Scientist: The target is a DUF3347 domain-containing protein from Flavobacteriaceae.

Target sequence: MRKTILTFLFVTCCISMNAQSTIDRATIKSSPDQVAEFCMEDIKLLSENFNQITDKQVKALYNLFEIKYTALSKDLTEKELTDLTNSIKERTKIVLGDDLYIEVSQNQDLFYRITGLAYLAQE

Starting minibinder: DKIEKKIKKFIKKIQRLARIFKILPESAIDKYNDKNGDEEEEEEIIKRFFKIIFKFLKRDLIEILNQ

This is the structural model for those sequences.
């Protein structure tokens, strides 16, 4: 039992790392369920690391992440992808405010995930 | 007791997810109704968020039990 659980968690962790690498635009395509799950994952990670995020900010960020993942499900040129990530960064800063944005940006893995920068580094 | 600490930790995770579950499905349904108003789609939106919350709670419980 315990060895099986440890193996499952190890594989899940490896899959999660690979999922960031394999969560490309084609796997997101045409699935509102997947978009919602990715958005909820981003919000969950933010909330667990930064408990000062307000309900209003949570709503705004969810809508922003929905735009992000919906756009990522399309065939974007490299320029369009760069423009998207820059837009998400700017809007995230507006929603969080400068001080919280700086704190979030210091958590690079989280920051890369929520802004879409992870997908640029992948390409 | 160690079990009590794990239960308290899981309850904290539930409370955090309950906040998100209250806010986001209502917001998504309101946004959808402004565009369409299809009652069948509202049920699908609710089911979507419920499946996600259940998945997250199961994952968090497993993680806590392995600590």
């Amino acid at each position: 039992m315990r060895k099986t659980i440890l193996t499952f968690l190890f594989v899940t962790c490896c899959i999660s790392m690979n999922a960031q690498s394999t969560i490309d635009r084609a796997t997101i395509k045409s699935s509102p369920d997947q978009v919602a799950e990715f958005c909820m994952e981003d919000i969950k990670l933010l909330s667990e690391n930064f408990n000062q995020i307000t309900d209003k900010q949570v709503k705004a960020l969810y809508n922003l992440f929905e735009i992000k993942y919906t756009a990522l499900s399309k065939d974007l040129t490299e320029k369009e992808l760069t423009d998207l990530t820059n837009s998400i960064k700017e809007r995230t800063k507006i929603v969080l405010g400068d001080d919280l944005y700086i704190e979030v940006s210091q958590n690079q893995d989280l920051f890369y995930r929520i802004t879409g920068l992870a997908y640029l580094a992948q390409e | 007791d160690k079990i009590e600490k794990k239960i308290k930790k899981f309850i904290k995770k539930i409370q955090r997810l309950a906040r998100i579950f209250k806010i986001l499905p209502e917001s998504a349904i309101d946004k959808y109704n402004d565009k369409n108003g299809d009652e069948e789609e509202e049920e699908e939106i609710i089911k979507r968020f419920f499946k996600i919350i259940f998945k997250f709670l199961k994952r968090d419980l497993i993680e806590i039990l392995n600590q």

Every structure and binding outcome we discuss is computed, not measured. What happens with the binder mutations L24I and I52R?

Colleague: The modelled interface deteriorates sharply. In the starting binder, L24 in helix 1 rests against the target's V58 and Y62, and I52 in helix 2 against its A36, E37 and M40. The variant has no reliable placement on the target. Arginine may suit that snug site poorly, but either mutation could be responsible.

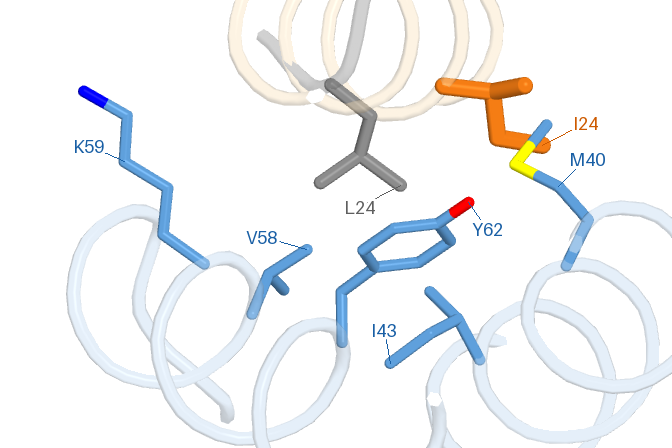
L24I overlaid on the earlier pose, with the old side chain gray, the new one orange and target residues, including V58 and Y62, blue. Only one of the repeated predictions is pictured each time, with dashes for its possible hydrogen bonds; the text follows the consensus of the predictions, so the two can differ.

Scientist: What about I23V on the starting design?

Colleague: That gives a better predicted binder. In helix 1, I23 touches the target's D55 and K59, whereas valine touches V58 and K59. Binder F21 also gains packing against target M40 and I43, although binder R19 loses a hydrogen bond and a salt bridge. The smaller side chain may let the helix settle differently. This becomes the best design so far.

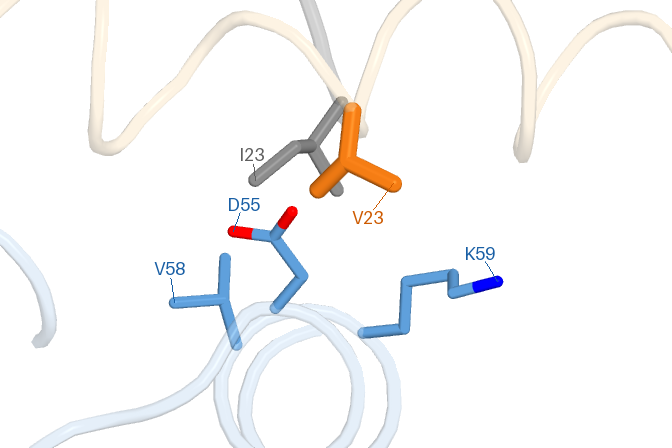
I23V beside target D55, V58 and K59.

Scientist: And adding F49R with I52L?

Colleague: The pair is predicted to be very damaging. Both original helix 2 residues lie against target M40, with F49 also reaching target Y62, and the variant cannot be placed with confidence. Burying a charge where an aromatic ring sat is probably costly, though leucine's different branching may matter too.

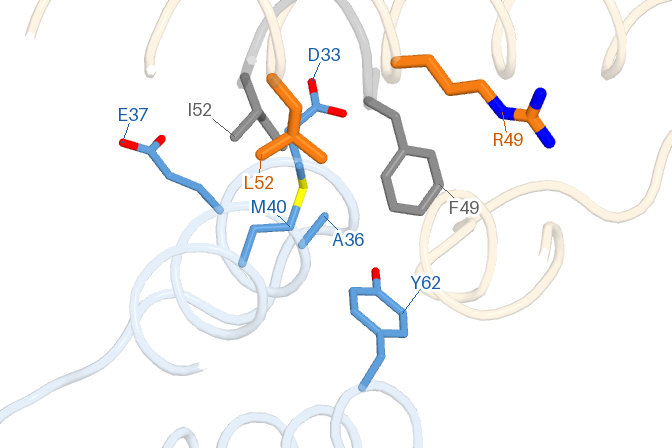
F49R and I52L overlaid on the earlier pose, near target A36, M40 and Y62.

Scientist: How do I52H and D60T fare?

Colleague: They make a far poorer predicted binder, with no dependable bound arrangement. Histidine puts a polar ring at the isoleucine's packing site, and threonine removes the charge that D60, further along helix 2, uses to pair with target K44. Their effects cannot be separated.

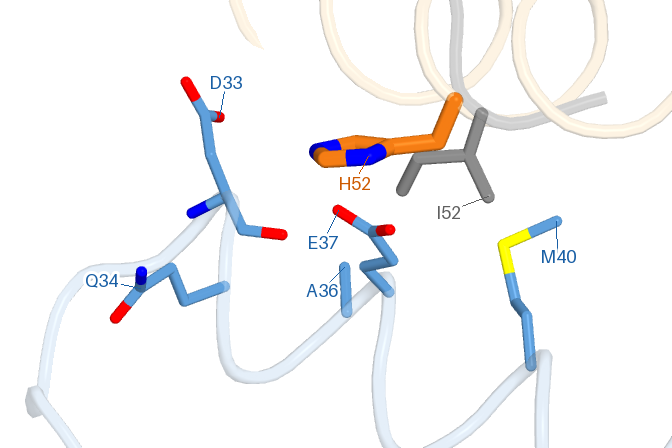
I52H overlaid on the earlier pose, near target A36, E37 and M40.

Scientist: What does S27R with I52M do?

Colleague: It is predicted to be very harmful. S27 in helix 1 sits against target K59, so arginine could bring crowding and charge repulsion. Methionine keeps position 52 hydrophobic but is longer and more flexible. These are only inferences, since the variant's position on the target is unresolved.

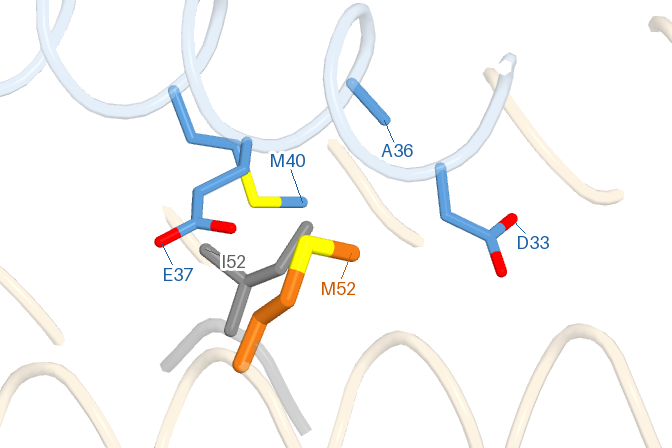
I52M with target D33, A36, E37 and M40.

Scientist: Suppose the mutations are L17M, R19K and K55N.

Colleague: They are predicted to be tolerated, without benefit, and are not kept. In helix 1, methionine lies against target K44 as leucine does, and either residue at 19 only grazes target D55. In helix 2, asparagine gives up K55's salt bridge to target E37, suggesting that this pairing is dispensable here.

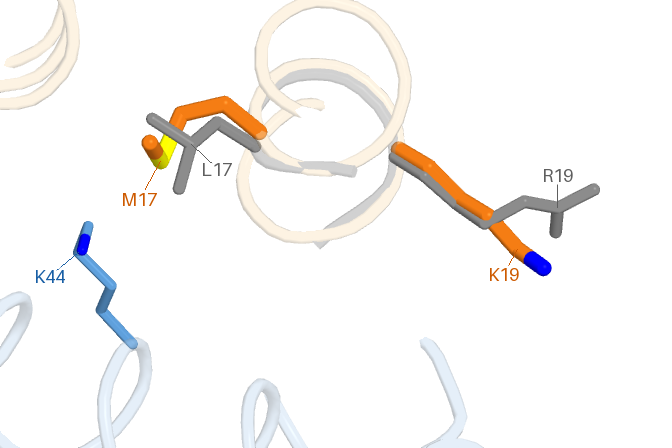
L17M and R19K with target K44, the old binder overlaid on the new pose.

Scientist: And R16Q, I52K and I53V together?

Colleague: The modelled interface deteriorates severely, leaving no trustworthy pose. Beforehand, R16 in helix 1 hydrogen bonds to the backbone of target S47, while binder I52 and I53 both touch target M40. A charge at 52 and a shorter side chain at 53 could weaken that hydrophobic cluster, but no mutation is isolated.

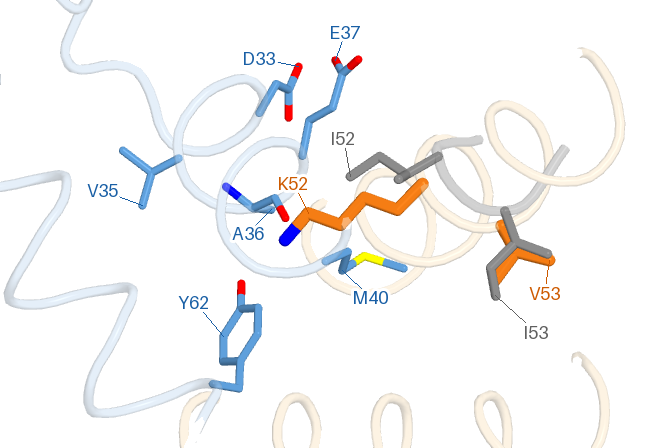
I52K and I53V overlaid on the earlier pose, near target A36, E37 and M40.

Scientist: What about R59E alone?

Colleague: It is predicted to be harmful. R59 in helix 2 forms a salt bridge with target E41, despite lying near the target's positive K44. Glutamate keeps no stable contact with either, so the bridge appears to be worth more than relief from that repulsion.

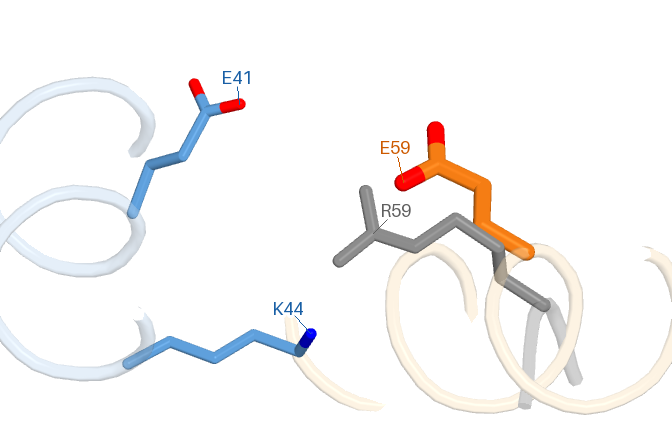
R59E beside target E41 and K44.

Scientist: How does R16I do?

Colleague: The modelled interface is about as good as before. Isoleucine trades the hydrogen bond to target S47 for packing against S47 and E48. Binder R19 gains hydrogen bonds to the backbone of target I53 and T54, while binder F21 loses its packing against target M40 and I43. These changes may cancel out, and the best design so far still carries only I23V.

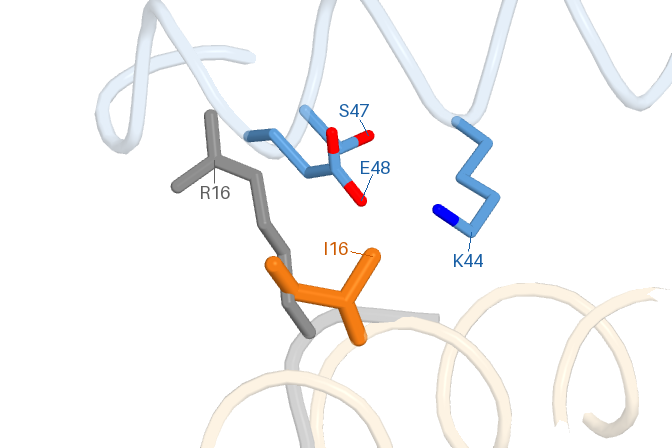
R16I near target K44, S47 and E48, the old binder overlaid on the new pose.

Scientist: What follows from K55L with D60K?

Colleague: A much poorer predicted binder, whose placement is uncertain. These helix 2 mutations remove the charges that pair with target E37 and K44, respectively. Since losing K55 is tolerated in an earlier variant, a lysine facing target K44 is the likelier problem, though D60K is not tested alone.

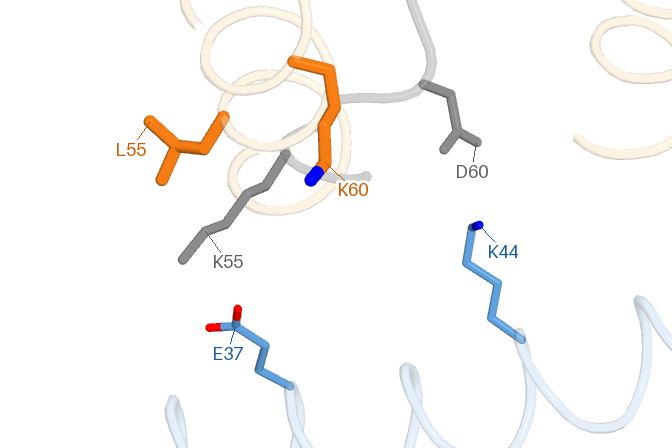
K55L and D60K overlaid on the earlier pose, with target E37 and K44.

Scientist: And I52E by itself?

Colleague: That is predicted to be severely damaging, and no convincing complex emerges. Glutamate would replace hydrophobic packing against target A36, E37 and M40 with a negative charge near the target's acidic D33 and E37. Here, changing position 52 is enough. Variants containing leucine or methionine there also fare badly, hinting that shape matters, but they carry other mutations.

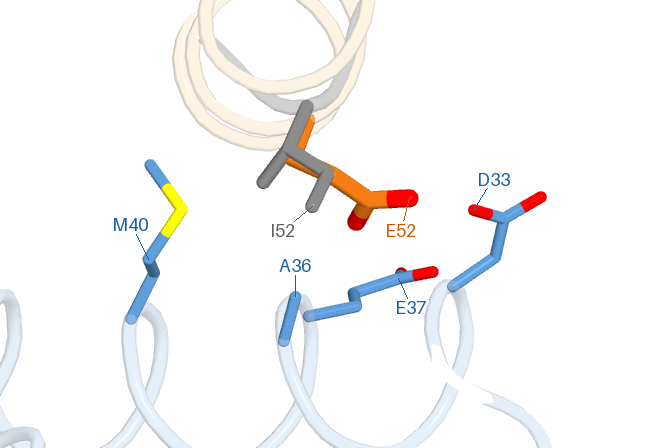
I52E overlaid on the earlier pose, among target D33, A36, E37 and M40.

Scientist: What if R16I is combined with E39I?

Colleague: The modelled interface improves. I16 again swaps a hydrogen bond for packing against target S47 and E48. Position 39, in the binder's loop, has no lasting target contact before or after. Because R16I alone is neutral, E39I appears to help, at least alongside it, but the contacts do not show why. Both join I23V in the best design so far.

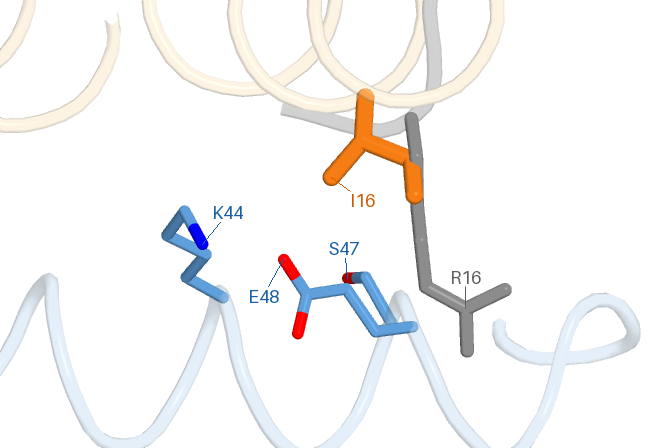
R16I with target K44, S47 and E48, the old binder superimposed on the new pose.

Scientist: What does K12R do on that background?

Colleague: It is predicted to be harmless but brings no gain, so it is left out. K12 in helix 1 only brushes target E48, while arginine hydrogen bonds to the backbone of target S47. Such a bond may add little if water competes for it.

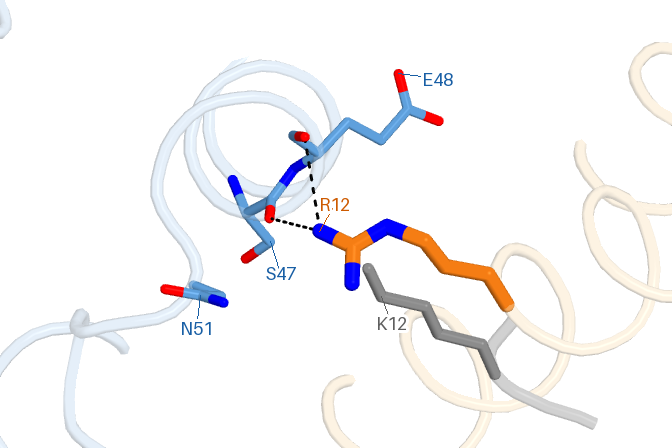
K12R near target S47, E48 and N51.

Scientist: How about P25A, E41D and L57I in the binder?

Colleague: Together they are predicted to be advantageous. They sit in helix 1, the loop and helix 2, respectively, and none holds a steady target contact in either form. Elsewhere, binder L24 exchanges target V58 for M40, and binder K31 loses its salt bridge to target E66. Replacing proline could make the helix more regular, but the contacts give no clear explanation and no single mutation earns the credit. All three are carried forward.

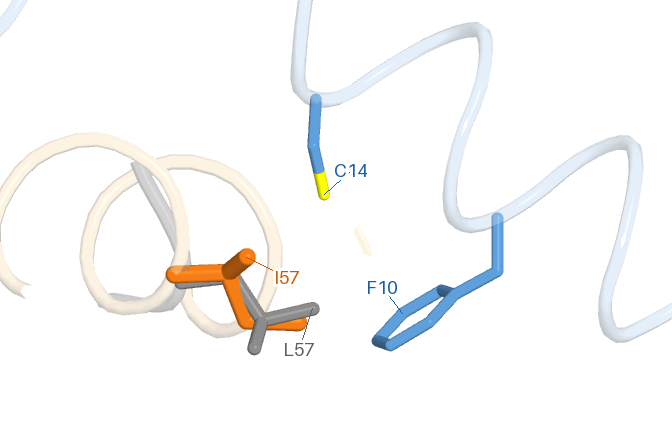
L57I with target F10 and C14, the old binder overlaid on the new pose.

Scientist: And V23L, F50Y and K51I?

Colleague: The variant is neither a better nor a poorer predicted binder, and is not adopted. Leucine touches target D55, V58 and K59, as valine now does, while positions 50 and 51 in helix 2 remain without stable target contacts. The binder shifts, and its E26 gains a salt bridge to target K59, with no net advantage.

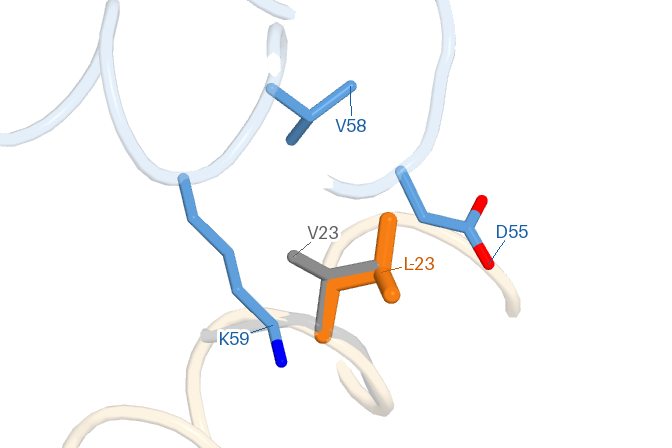
V23L beside target D55, V58 and K59, the old binder overlaid on the new pose.

Scientist: What does K12R do in the best design so far?

Colleague: Again it is predicted to be tolerated, with no real change. Lysine has no persistent target contact here, and arginine hydrogen bonds to target N51 and the backbone of target E48. Extra hydrogen bonds need not make a better design, and K12 stays.

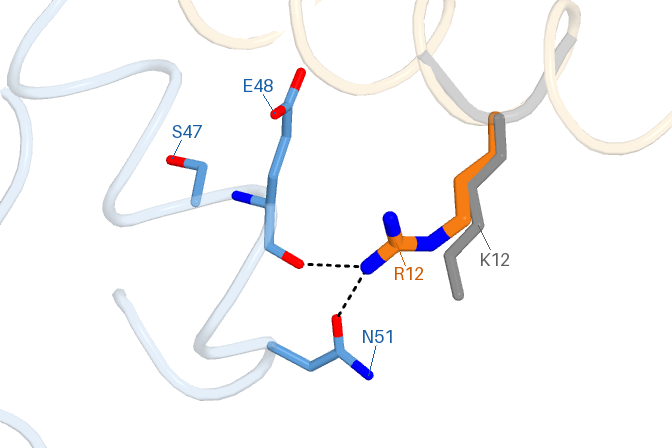
K12R with target S47, E48 and N51.

Scientist: What about Q15A with R59E?

Colleague: The modelled interface deteriorates greatly. Position 15 in helix 1 makes no steady target contact either way. R59E again removes the bridge to target E41, and this time binder K13 and D60 also lose their bridges to target E48 and K44. That wider disruption may explain the larger setback, though Q15A or the changed background could contribute.

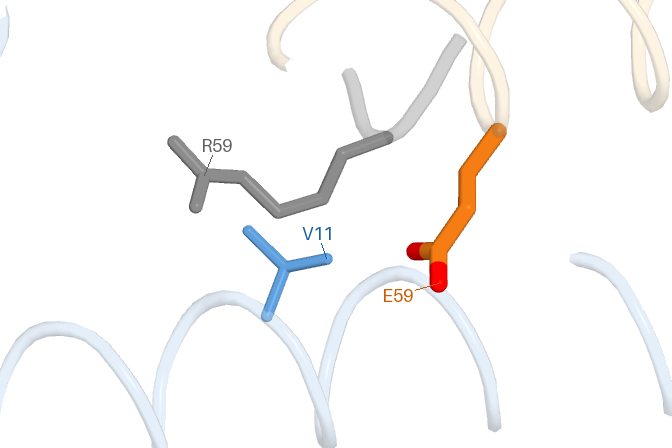
R59E with target V11, the old binder overlaid on the new pose.

Scientist: Which design comes out best overall?

Colleague: The one carrying R16I, I23V, P25A, E39I, E41D and L57I. It is a far better predicted binder than the start, with a confidently modelled interface.

Final sequence: DKIEKKIKKFIKKIQILARIFKVLAESAIDKYNDKNGDIEDEEEIIKRFFKIIFKFIKRDLIEILNQ

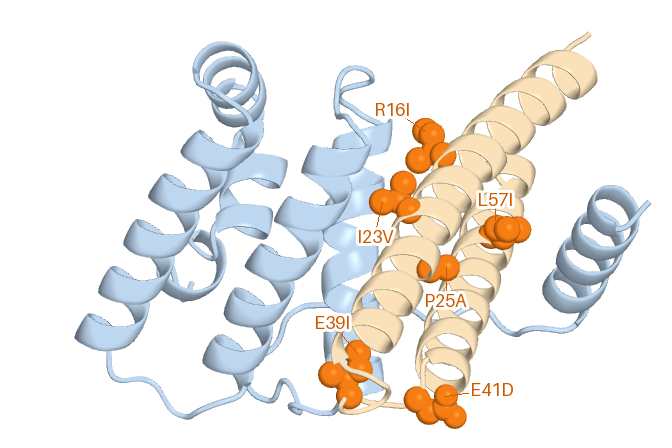
The final complex, with the target pale blue, the binder pale orange and side chains that differ from the start as orange spheres.

Scientist: So what does this target want from a binder?

Colleague: The predictions favor a hydrophobic center around target M40, supplied by binder L24, F49, I52, I53 and F56, with isoleucine preferred at 52. Along helix 1, nonpolar I16, L17 and I20 cover target I43, K44, S47 and E48. Valine at binder position 23 suits the patch around target V58 and K59 better than isoleucine, and leucine is tolerated in combination.

Around that center, they favor complementary charges, most clearly binder R59 opposite target E41, and probably binder D60 opposite target K44. Binder K13, R19, R48 and K55 pair with target E48, D55, D33 and E37, respectively, although the K55 bridge looks optional. Positions without target contacts can also matter. The predictions argue against putting charges into the hydrophobic center, reversing those at 59 or 60, or counting on extra hydrogen bonds from position 12.